The target is a ribonuclease H protein of the At1g65750 family from Cajanus cajan, possibly a single domain of it: MSSLFRTLWGPQERVARQEHHVTCLQASQGQVTVHVDGSALGSPGPAGYGGLCRDNFGRWLMGFYGDAGVGDNLKAELLAILHGMKLAWRANFRNILCVSDSLLAVNLVLGPLDVLHKYAPIIAHIKELLQQSWSVCVCHSLR

The starting design is a 79-residue minibinder: MKSPEELIKLGEKLLNTSDIEEREKIKKELYSNMREIVKSMKSKGISEYLWTEYFLLLVFLKRIIKEAEAEEEKEKEKQ

Predicted starting complex, target first:
């Protein structure tokens, strides 16, 4: 990546990226598992999120990925959870298991909100989604 | 190099294929294209927009491969 491109695109010229969705099958009636992942190139650095939804038979329903802006891995993982849950709600999935590889992100989501945490706004937004009219769990994968 | 749409479809095929030999073939093809994407990301003159789109595609494809490998481990545990 060239430093010239960073000069040309300055922070105020940064293009907002749309979330990319790939849909294959119709939603099933059972629990939908939303596998999420986030990645950053640095601390801070460019960050992205991605994930996929499977029905209760393991069939792939849809995939998604999007820009997490500039941040660290924790920011990217939290945004992966947030956007995965928002996608699931918009797709009318109402029985959800959200699976993250980040134990820290999961603990922040399930534990009490620390309003002084630097990512408190993202965590609070996830907690608001947990309170919507659906059956939703967030869990950690040991992988 | 395959298009992003073609790579996403190939990833979908990976997740829906039970034949071990076919899965390995698909993974090799995905990795080959991901190496070409990384090469393109390093090219002089690449726009920030295109670099970001390639980075995001790589994040997604890595997630797909990770999921396929997790399912392979589950299959081995049931044997």
């Amino acid at each position: 990546m060239s430093s010239l491109f960073r000069t040309l695109w300055g922070p105020q010229e940064r293009v907002a990226r749309q979330e990319h969705h790939v849909t294959c099958l119709q939603a099933s009636q059972g629990q939908v598992t939303v596998h999420v992942d986030g990645s950053a190139l640095g601390s801070p650095g460019p960050a992205g999120y991605g994930g996929l939804c499977r029905d209760n038979f393991g069939r792939w329903l849809m995939g998604f990925y999007g820009d997490a802006g500039v941040g660290d891995n924790l920011k990217a993982e939290l945004l992966a959870i947030l956007h995965g849950m928002k996608l699931a709600w918009r797709a009318n999935f109402r029985n959800i298991l959200c699976v993250s590889d980040s134990l820290l992100a999961v603990n922040l989501v399930l534990g009490p909100l620390d309003v002084l945490h630097k990512y408190a706004p993202i965590i609070a937004h996830i907690k608001e989604l947990l309170q919507q009219s659906w059956s939703v769990c967030v869990c950690h994968s040991l992988r | 190099m395959k298009s992003p749409e073609e790579l996403i479809k190939l990833g979908e095929k990976l997740l829906n294929t039970s034949d071990i030999e076919e899965r390995e073939k698909i993974k090799k093809e995905l990795y080959s294209n991901m190496r070409e994407i990384v090469k393109s990301m390093k090219s002089k003159g690449i726009s920030e927009y295109l670099w970001t789109e390639y980075f995001l595609l790589l994040v997604f494809l890595k997630r797909i491969i990770k999921e396929a490998e997790a399912e392979e481990e589950k299959e081995k545990e049931k044997q």

The site lies mostly on the target's strands. Binder helix 3 runs across it, placing W51 and F55 by target L41 and P46, and L56 and F60 along target G63 to D67. Farther along, binder R63, K66 and E67 meet a charged patch formed by target D37, D101 and R54. Helix 1 adds contacts such as binder L15 against target W60. All structures and outcomes here are computed predictions, and real binding may differ.

## Trial 1

The edits are E to Q at position 12, I to F at 46, E to A at 53 and E to Y at 67. Binder E12 touches target C24, E53 hydrogen-bonds to target H20, and E67 pairs with target R54, while I46 has no steady partner. The set is predicted to be harmful, so the starting design remains the baseline. No reliable pose emerges. Losing the glutamates' polar contacts may contribute.

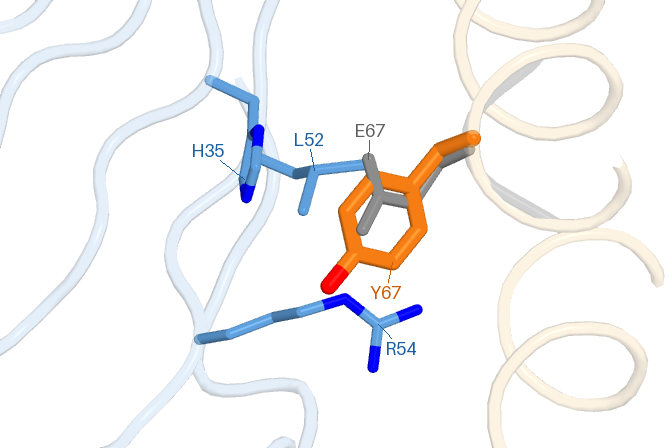
E to Y at 67, overlaid on the earlier pose, with the old side chain gray, the new one orange and target H35, L52 and R54 blue. Only one of the repeated predictions is pictured each time, with dashes for its possible hydrogen bonds; a bond that most other predictions lack is treated as absent in the text.

## Trial 2

G goes to L at position 45, a loop site with no stable contact, and A to W at 70, which touches target R143. The pair is predicted to be harmless but no help, and is not kept. The pose shifts and binder R63 gains a salt bridge to target D37, but the larger ring at 70 finds only the partner alanine had.

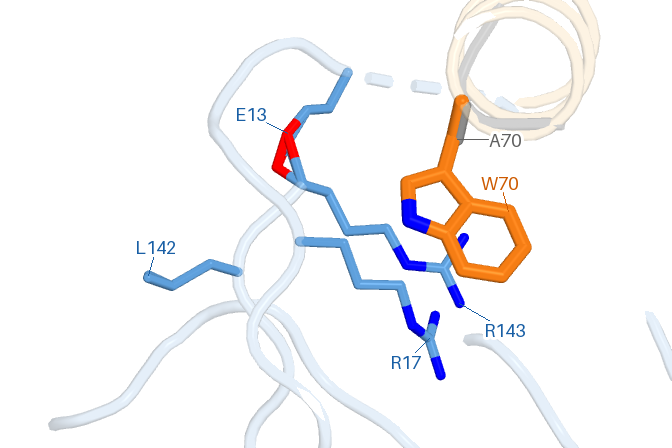
A to W at 70 near target E13, R17, L142 and R143, with the old binder overlaid on the new pose.

## Trial 3

The single edit is W to H at position 51, where the tryptophan rests on target L41 and P46. It is predicted to strengthen binding greatly and enters the baseline. H51 itself makes no steady contact, but the binder shifts: its M41 takes up target L41, I8 reaches target L8, and E5 pairs with target R6. The bulky ring may have been preventing a better overall fit.

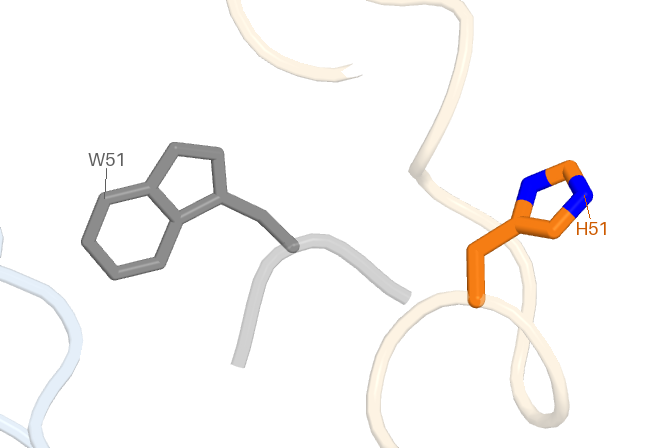
W to H at 51, with the old binder overlaid on the new pose and no target residue near enough to draw.

## Trial 4

This trial changes A to V at position 70, now without a partner, and E to W at 71, which forms a salt bridge with target R54. The variant is a much poorer predicted binder. Neither new residue holds a contact, and the pose shifts, undoing the recent gains at binder E5, I8 and M41. The lost salt bridge may have helped position the helix.

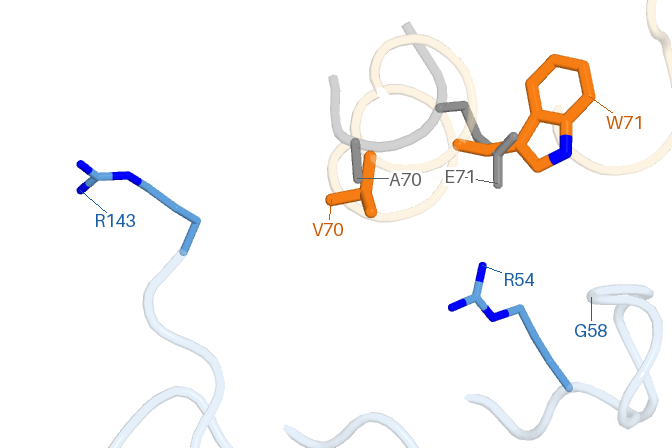
E to W at 71 and A to V at 70, with target R54, G58 and R143.

## Trial 5

The edits are I to T at position 8 and E to N at 67. The isoleucine lies against target L8 and Y65, and the glutamate engages target H35, L52 and R54. The result is computed to be unfavorable. Threonine keeps only target L8, while asparagine loses target H35 and trades the R54 salt bridge for a hydrogen bond. Reduced nonpolar packing or the missing charge could be responsible.

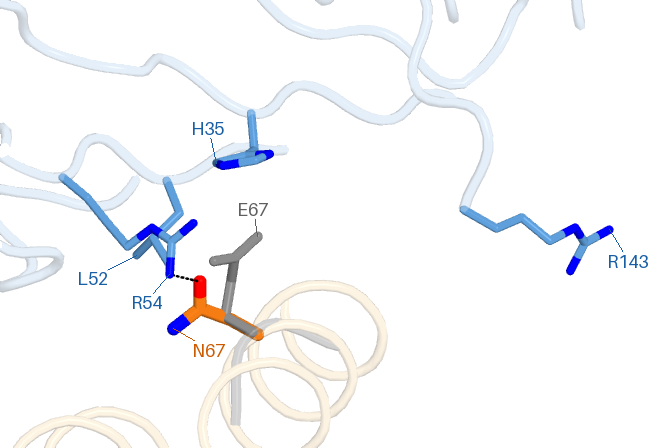
E to N at 67, with target H35, L52, R54 and R143.

## Trial 6

Here I goes to V at position 8, E to F at 12, E to Y at 67 and A to D at 70. In the baseline, I8 touches target L8 and Y65, E12 and E67 pair with target R14 and R54 respectively, and A70 is free. The combination is predicted to weaken binding sharply, and the binder cannot be placed with confidence. Tyrosine at 67, shared with trial 1, is a suspect, though neither trial isolates it.

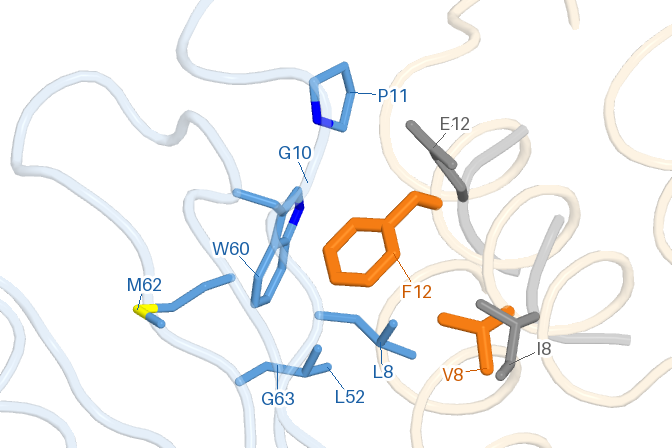
E to F at 12 and I to V at 8, near target L8, P11 and W60.

## Trial 7

E to V at position 12 comes with T to P at 52. The glutamate contacts target P11, W60 and R14, while the threonine only grazes target D67. The pair is predicted to be helpful and is carried forward. The new residues touch little, but binder N16 gains a hydrogen bond to target W60, and F55 leaves target P46 for S39 and A40. The benefit may come from how these neighbors settle.

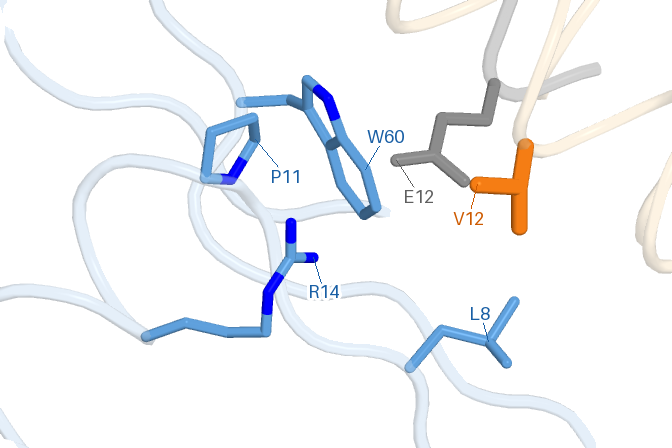
E to V at 12, with target L8, P11, R14 and W60.

## Trial 8

The edits are L to E at position 15, E to D at 53, L to I at 57 and A to L at 68. Binder L15 sits on target L52 and W60, E53 engages target L4, R6 and Y65, L57 also meets that tyrosine, and A68 brushes target R54. This variant is expected to be a much weaker binder, and it has no dependable pose. Placing a charge on the nonpolar patch under position 15 is one plausible cause.

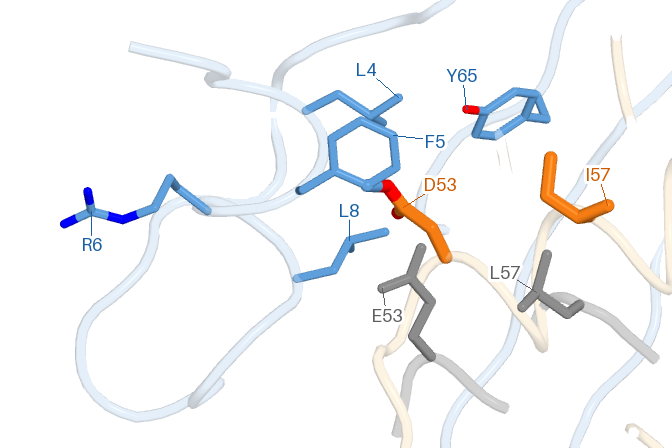
E to D at 53 and L to I at 57, near target L4, R6 and Y65.

## Trial 9

I goes to V at position 8, beside target L8 and Y65, and E to R at 53, which has a salt bridge to target R6 and a hydrogen bond to target Y65. The change is computed to be strongly unfavorable. The binder adopts a different pose, with V8 on target G63 and Y65, and R53 just skimming that tyrosine. Reversing the charge next to target R6 probably contributes.

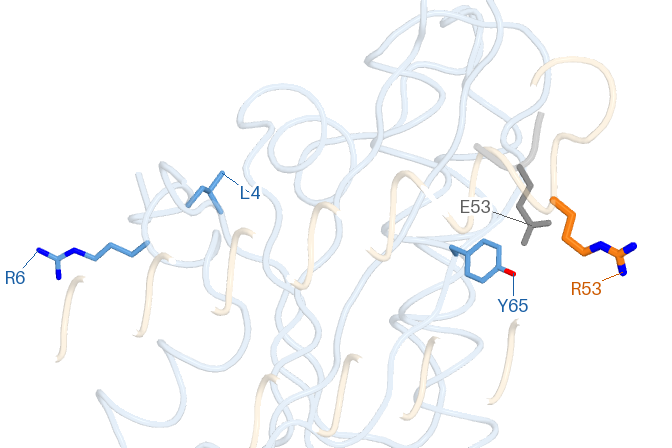
E to R at 53, with target L4, R6 and Y65.

## Trial 10

This trial changes F to L at position 55 and R to G at 63. The phenylalanine covers target S39, A40, L41 and A47, and the arginine lies over target H35, G51 and L52 while pairing with D37. The edits are predicted to be very harmful, and no reliable pose remains. Both remove contact surface, and glycine may also loosen the helix.

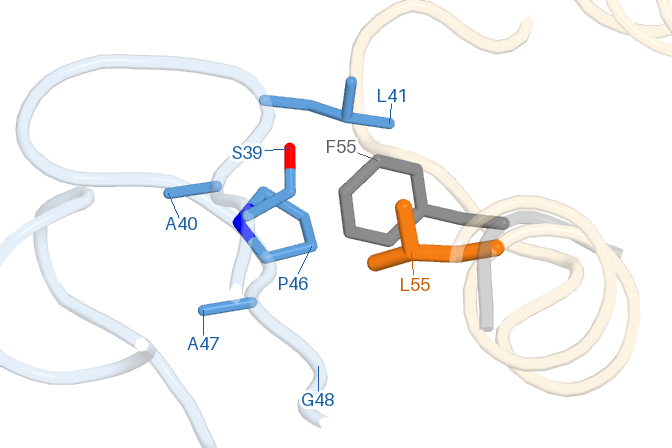
F to L at 55, near target S39, A40, L41 and A47.

## Trial 11

The edits are E to K at position 5, L to I at 56, F to Y at 60 and E to D at 71. Binder E5 pairs with target R6, L56 and F60 line the strand around target Y65, and E71 grazes target R54. A much poorer predicted binder results. D71 gains a salt bridge to target R54, but the one at position 5 disappears, I56 loses target L4 and Y60 loses target L8. Helix 1 sheds other contacts too, suggesting several losses add up.

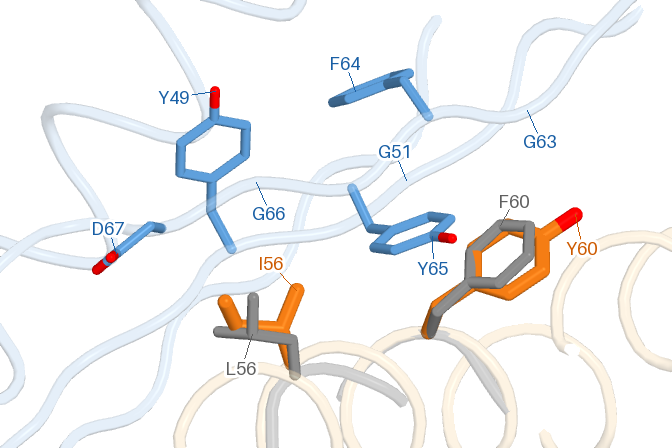
L to I at 56 and F to Y at 60, along target G63 to D67.

## Trial 12

F goes to W at positions 55 and 60, R to E at 63 and E to D at 67. The old rings cover the patches around target A40 and G63, while R63 and E67 pair with target D37 and R54. Together the edits are predicted to weaken binding greatly. Binder E63 pairs with target R143 but sits near the like-charged D37, and binder L15 and V59 lose target L52 and D37 respectively. Repulsion may play a part, though no edit is tested alone.

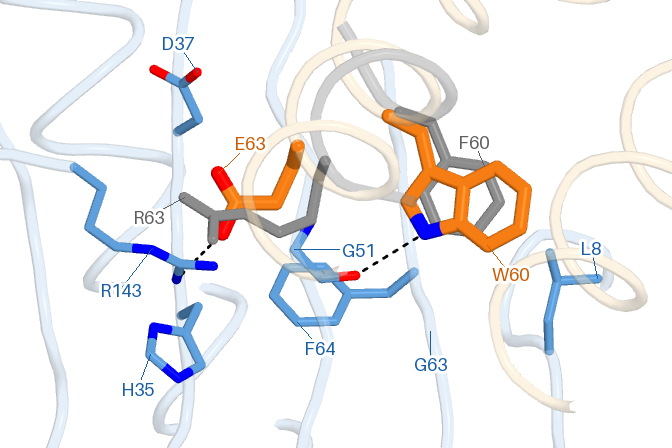
F to W at 60 and R to E at 63, near target D37, G51 and R143.

## Trial 13

L to V at position 57 accompanies R to H at 63. The leucine touches target Y65, and the arginine bridges to target D37. The pair is computed to be highly unfavorable. Valine no longer reaches the target, and histidine hydrogen-bonds to the backbone of target H35 but forms no salt bridge. Contacts gained elsewhere apparently do not make up for the shorter side chains.

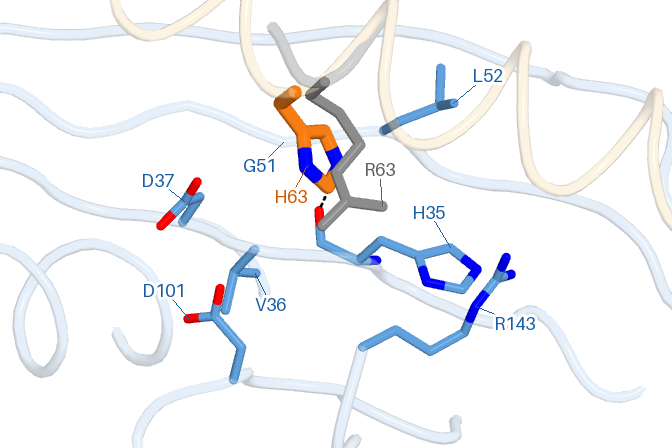
R to H at 63, near target H35, D37 and G51.

## Trial 14

The edits are L to A at position 56, which contacts target L4 and Y65 to D67, and R to P at 63, the partner of target D37. The variant is expected to be a far weaker binder and cannot be placed reliably. Proline lacks a backbone amide hydrogen, so this deep in helix 3 it may distort the main binding surface.

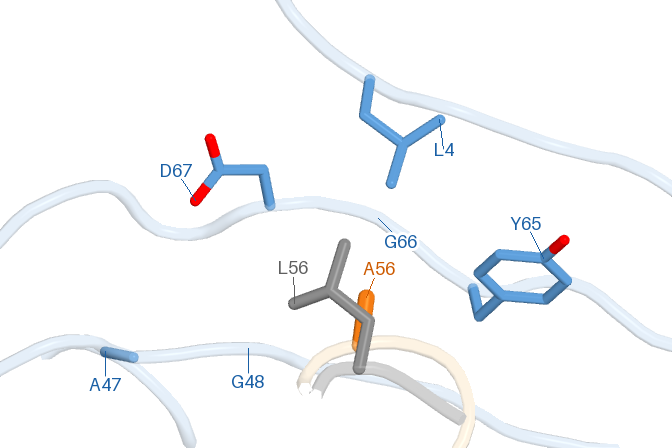
L to A at 56, near target L4, Y65, G66 and D67.

## Trial 15

The only edit is L to M at position 15, which rests on target L52 and W60. It is predicted to be harmful. Methionine keeps the tryptophan contact but loses target L52, and the hydrogen bond from binder N16 to target W60 disappears. Branched leucine seems to fit this patch better than a flexible chain of similar size.

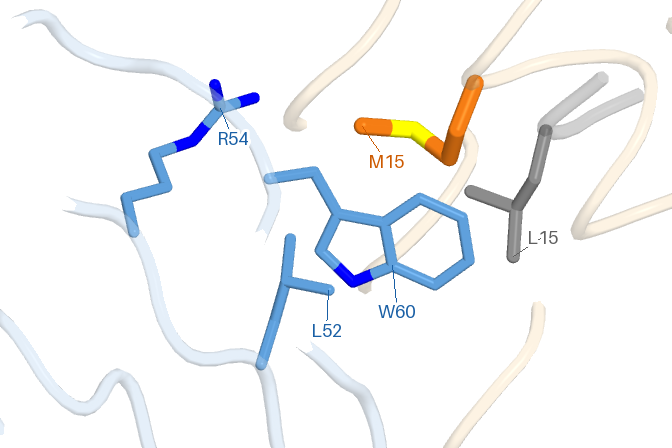
L to M at 15, with target L52, R54 and W60.

## Trial 16

F goes to W at position 55 and L to S at 56. The phenylalanine covers target S39 to L41 and A47, and the leucine touches target L4 and Y65 to D67. This is a better predicted binder and becomes the baseline. W55 keeps the ring contacts and adds a hydrogen bond to the backbone of target S39, while S56 touches only target G66. The indole NH, which phenylalanine lacks, may explain the gain. However, W55 also appears in trial 12, so its neighbors may matter.

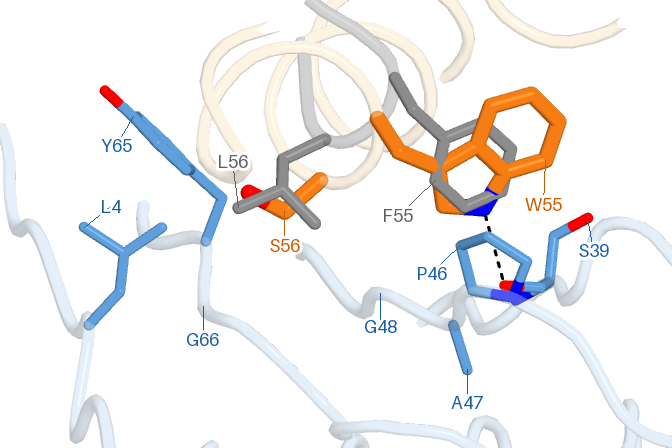
F to W at 55 and L to S at 56, near target S39, A47 and G66.

## Trial 17

The edits are I to L at position 8, S to A at 56, F to W at 60 and R to E at 63. Binder I8 and F60 both touch target L8 and Y65, S56 meets target G66, and R63 pairs with target D37. The set is computed to be neutral and is not kept. The new tryptophan hydrogen-bonds to the backbone of target G51. E63 lies near the like-charged target D37, but binder K66 now pairs with that aspartate and V59 gains packing. These adjustments may explain the contrast with trial 12.

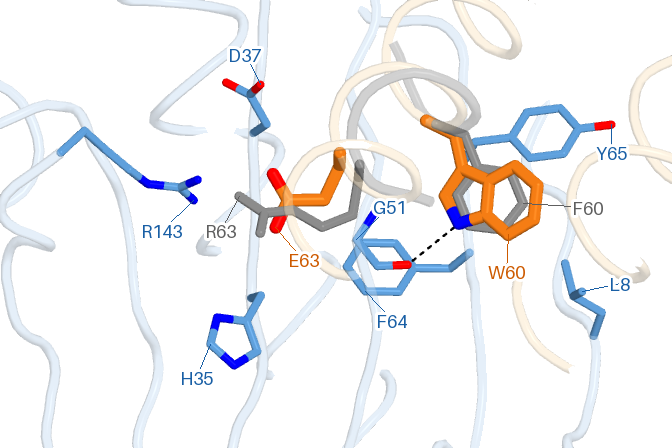
F to W at 60 and R to E at 63, near target L8, D37, G51 and Y65.

## Trial 18

This trial changes M to I at position 41, I to V at 64, A to R at 70 and E to A at 77. Only the methionine has steady contacts, with target L41 and P46. The set is predicted to strengthen binding and is carried forward. I41 keeps only target L41, V64 and A77 stay free, and R70 lies against target R54 despite their like charges. These contacts do not explain the gain.

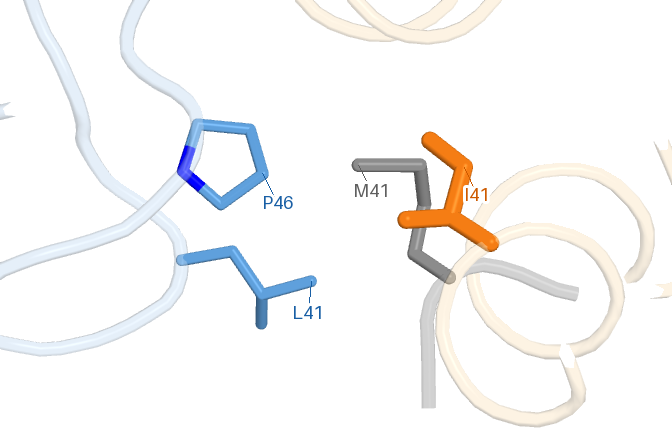
M to I at 41, with target L41 and P46.

## Trial 19

L goes to S at position 15, over target L52 and W60, and E to P at 53, which now touches only target L4. The pair is computed to be very unfavorable, and the baseline stands. Serine loses target L52, binder N16 loses its hydrogen bond, and proline only brushes target Y65 and D67. The helix 1 losses echo trial 15, and proline may also strain helix 3.

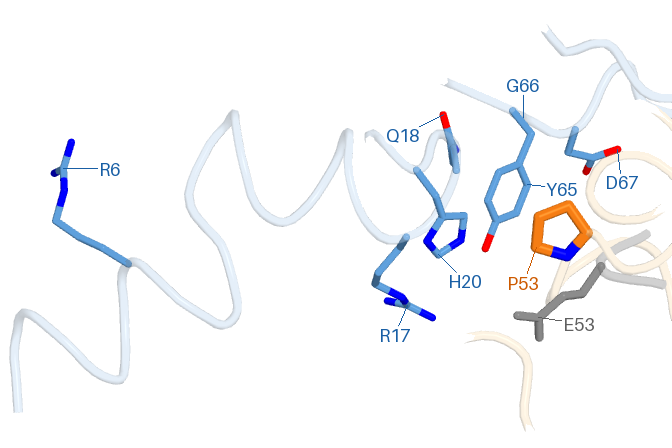
E to P at 53, near target R6, Y65 and D67.

## What the predictions favor

The best design is that of trial 18, expected to be a much stronger binder than the start: MKSPEELIKLGVKLLNTSDIEEREKIKKELYSNMREIVKSIKSKGISEYLHPEYWSLLVFLKRVIKEAEREEEKEKAKQ

It carries V12, I41, H51, P52, W55, S56, V64, R70 and A77.

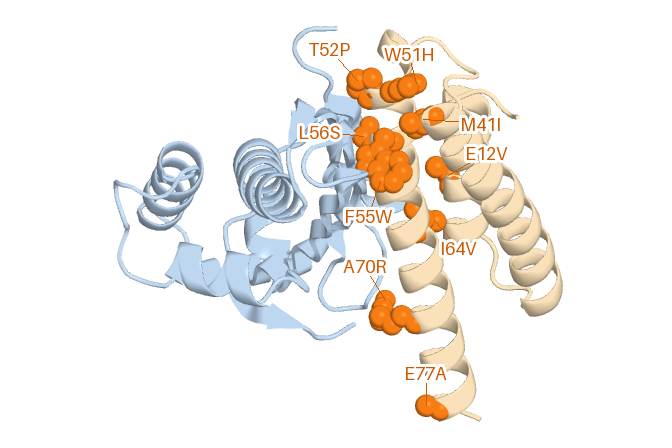
The final complex, with the target pale blue, the binder pale orange and side chains that differ from the start as orange spheres.

The predictions favor a helix laid across the target's strands, with aromatic residues at binder positions 55 and 60. Tryptophan at 55 covers target S39 to L41 and bonds to the backbone, and beside it a small residue at 56 suffices. Binder I8, L57 and F60 form a nonpolar cluster around target Y65, and V59 covers target Y49. Single edits give the clearest preferences: leucine over methionine at 15, against target L52 and W60, and histidine over bulky tryptophan at 51.

Around this core, the favored designs keep glutamates at 5 and 53, near the target's N-terminal segment, and at 67, opposite target R54. Basic R63 and K66 face target D37 and D101, and replacing R63 is tolerated only in the variant where K66 picks up D37. Although the evidence comes from combined edits, the predictions argue against polar residues at 15, positive charge at 5 or 53, tyrosine at 67, and glycine or proline at 63.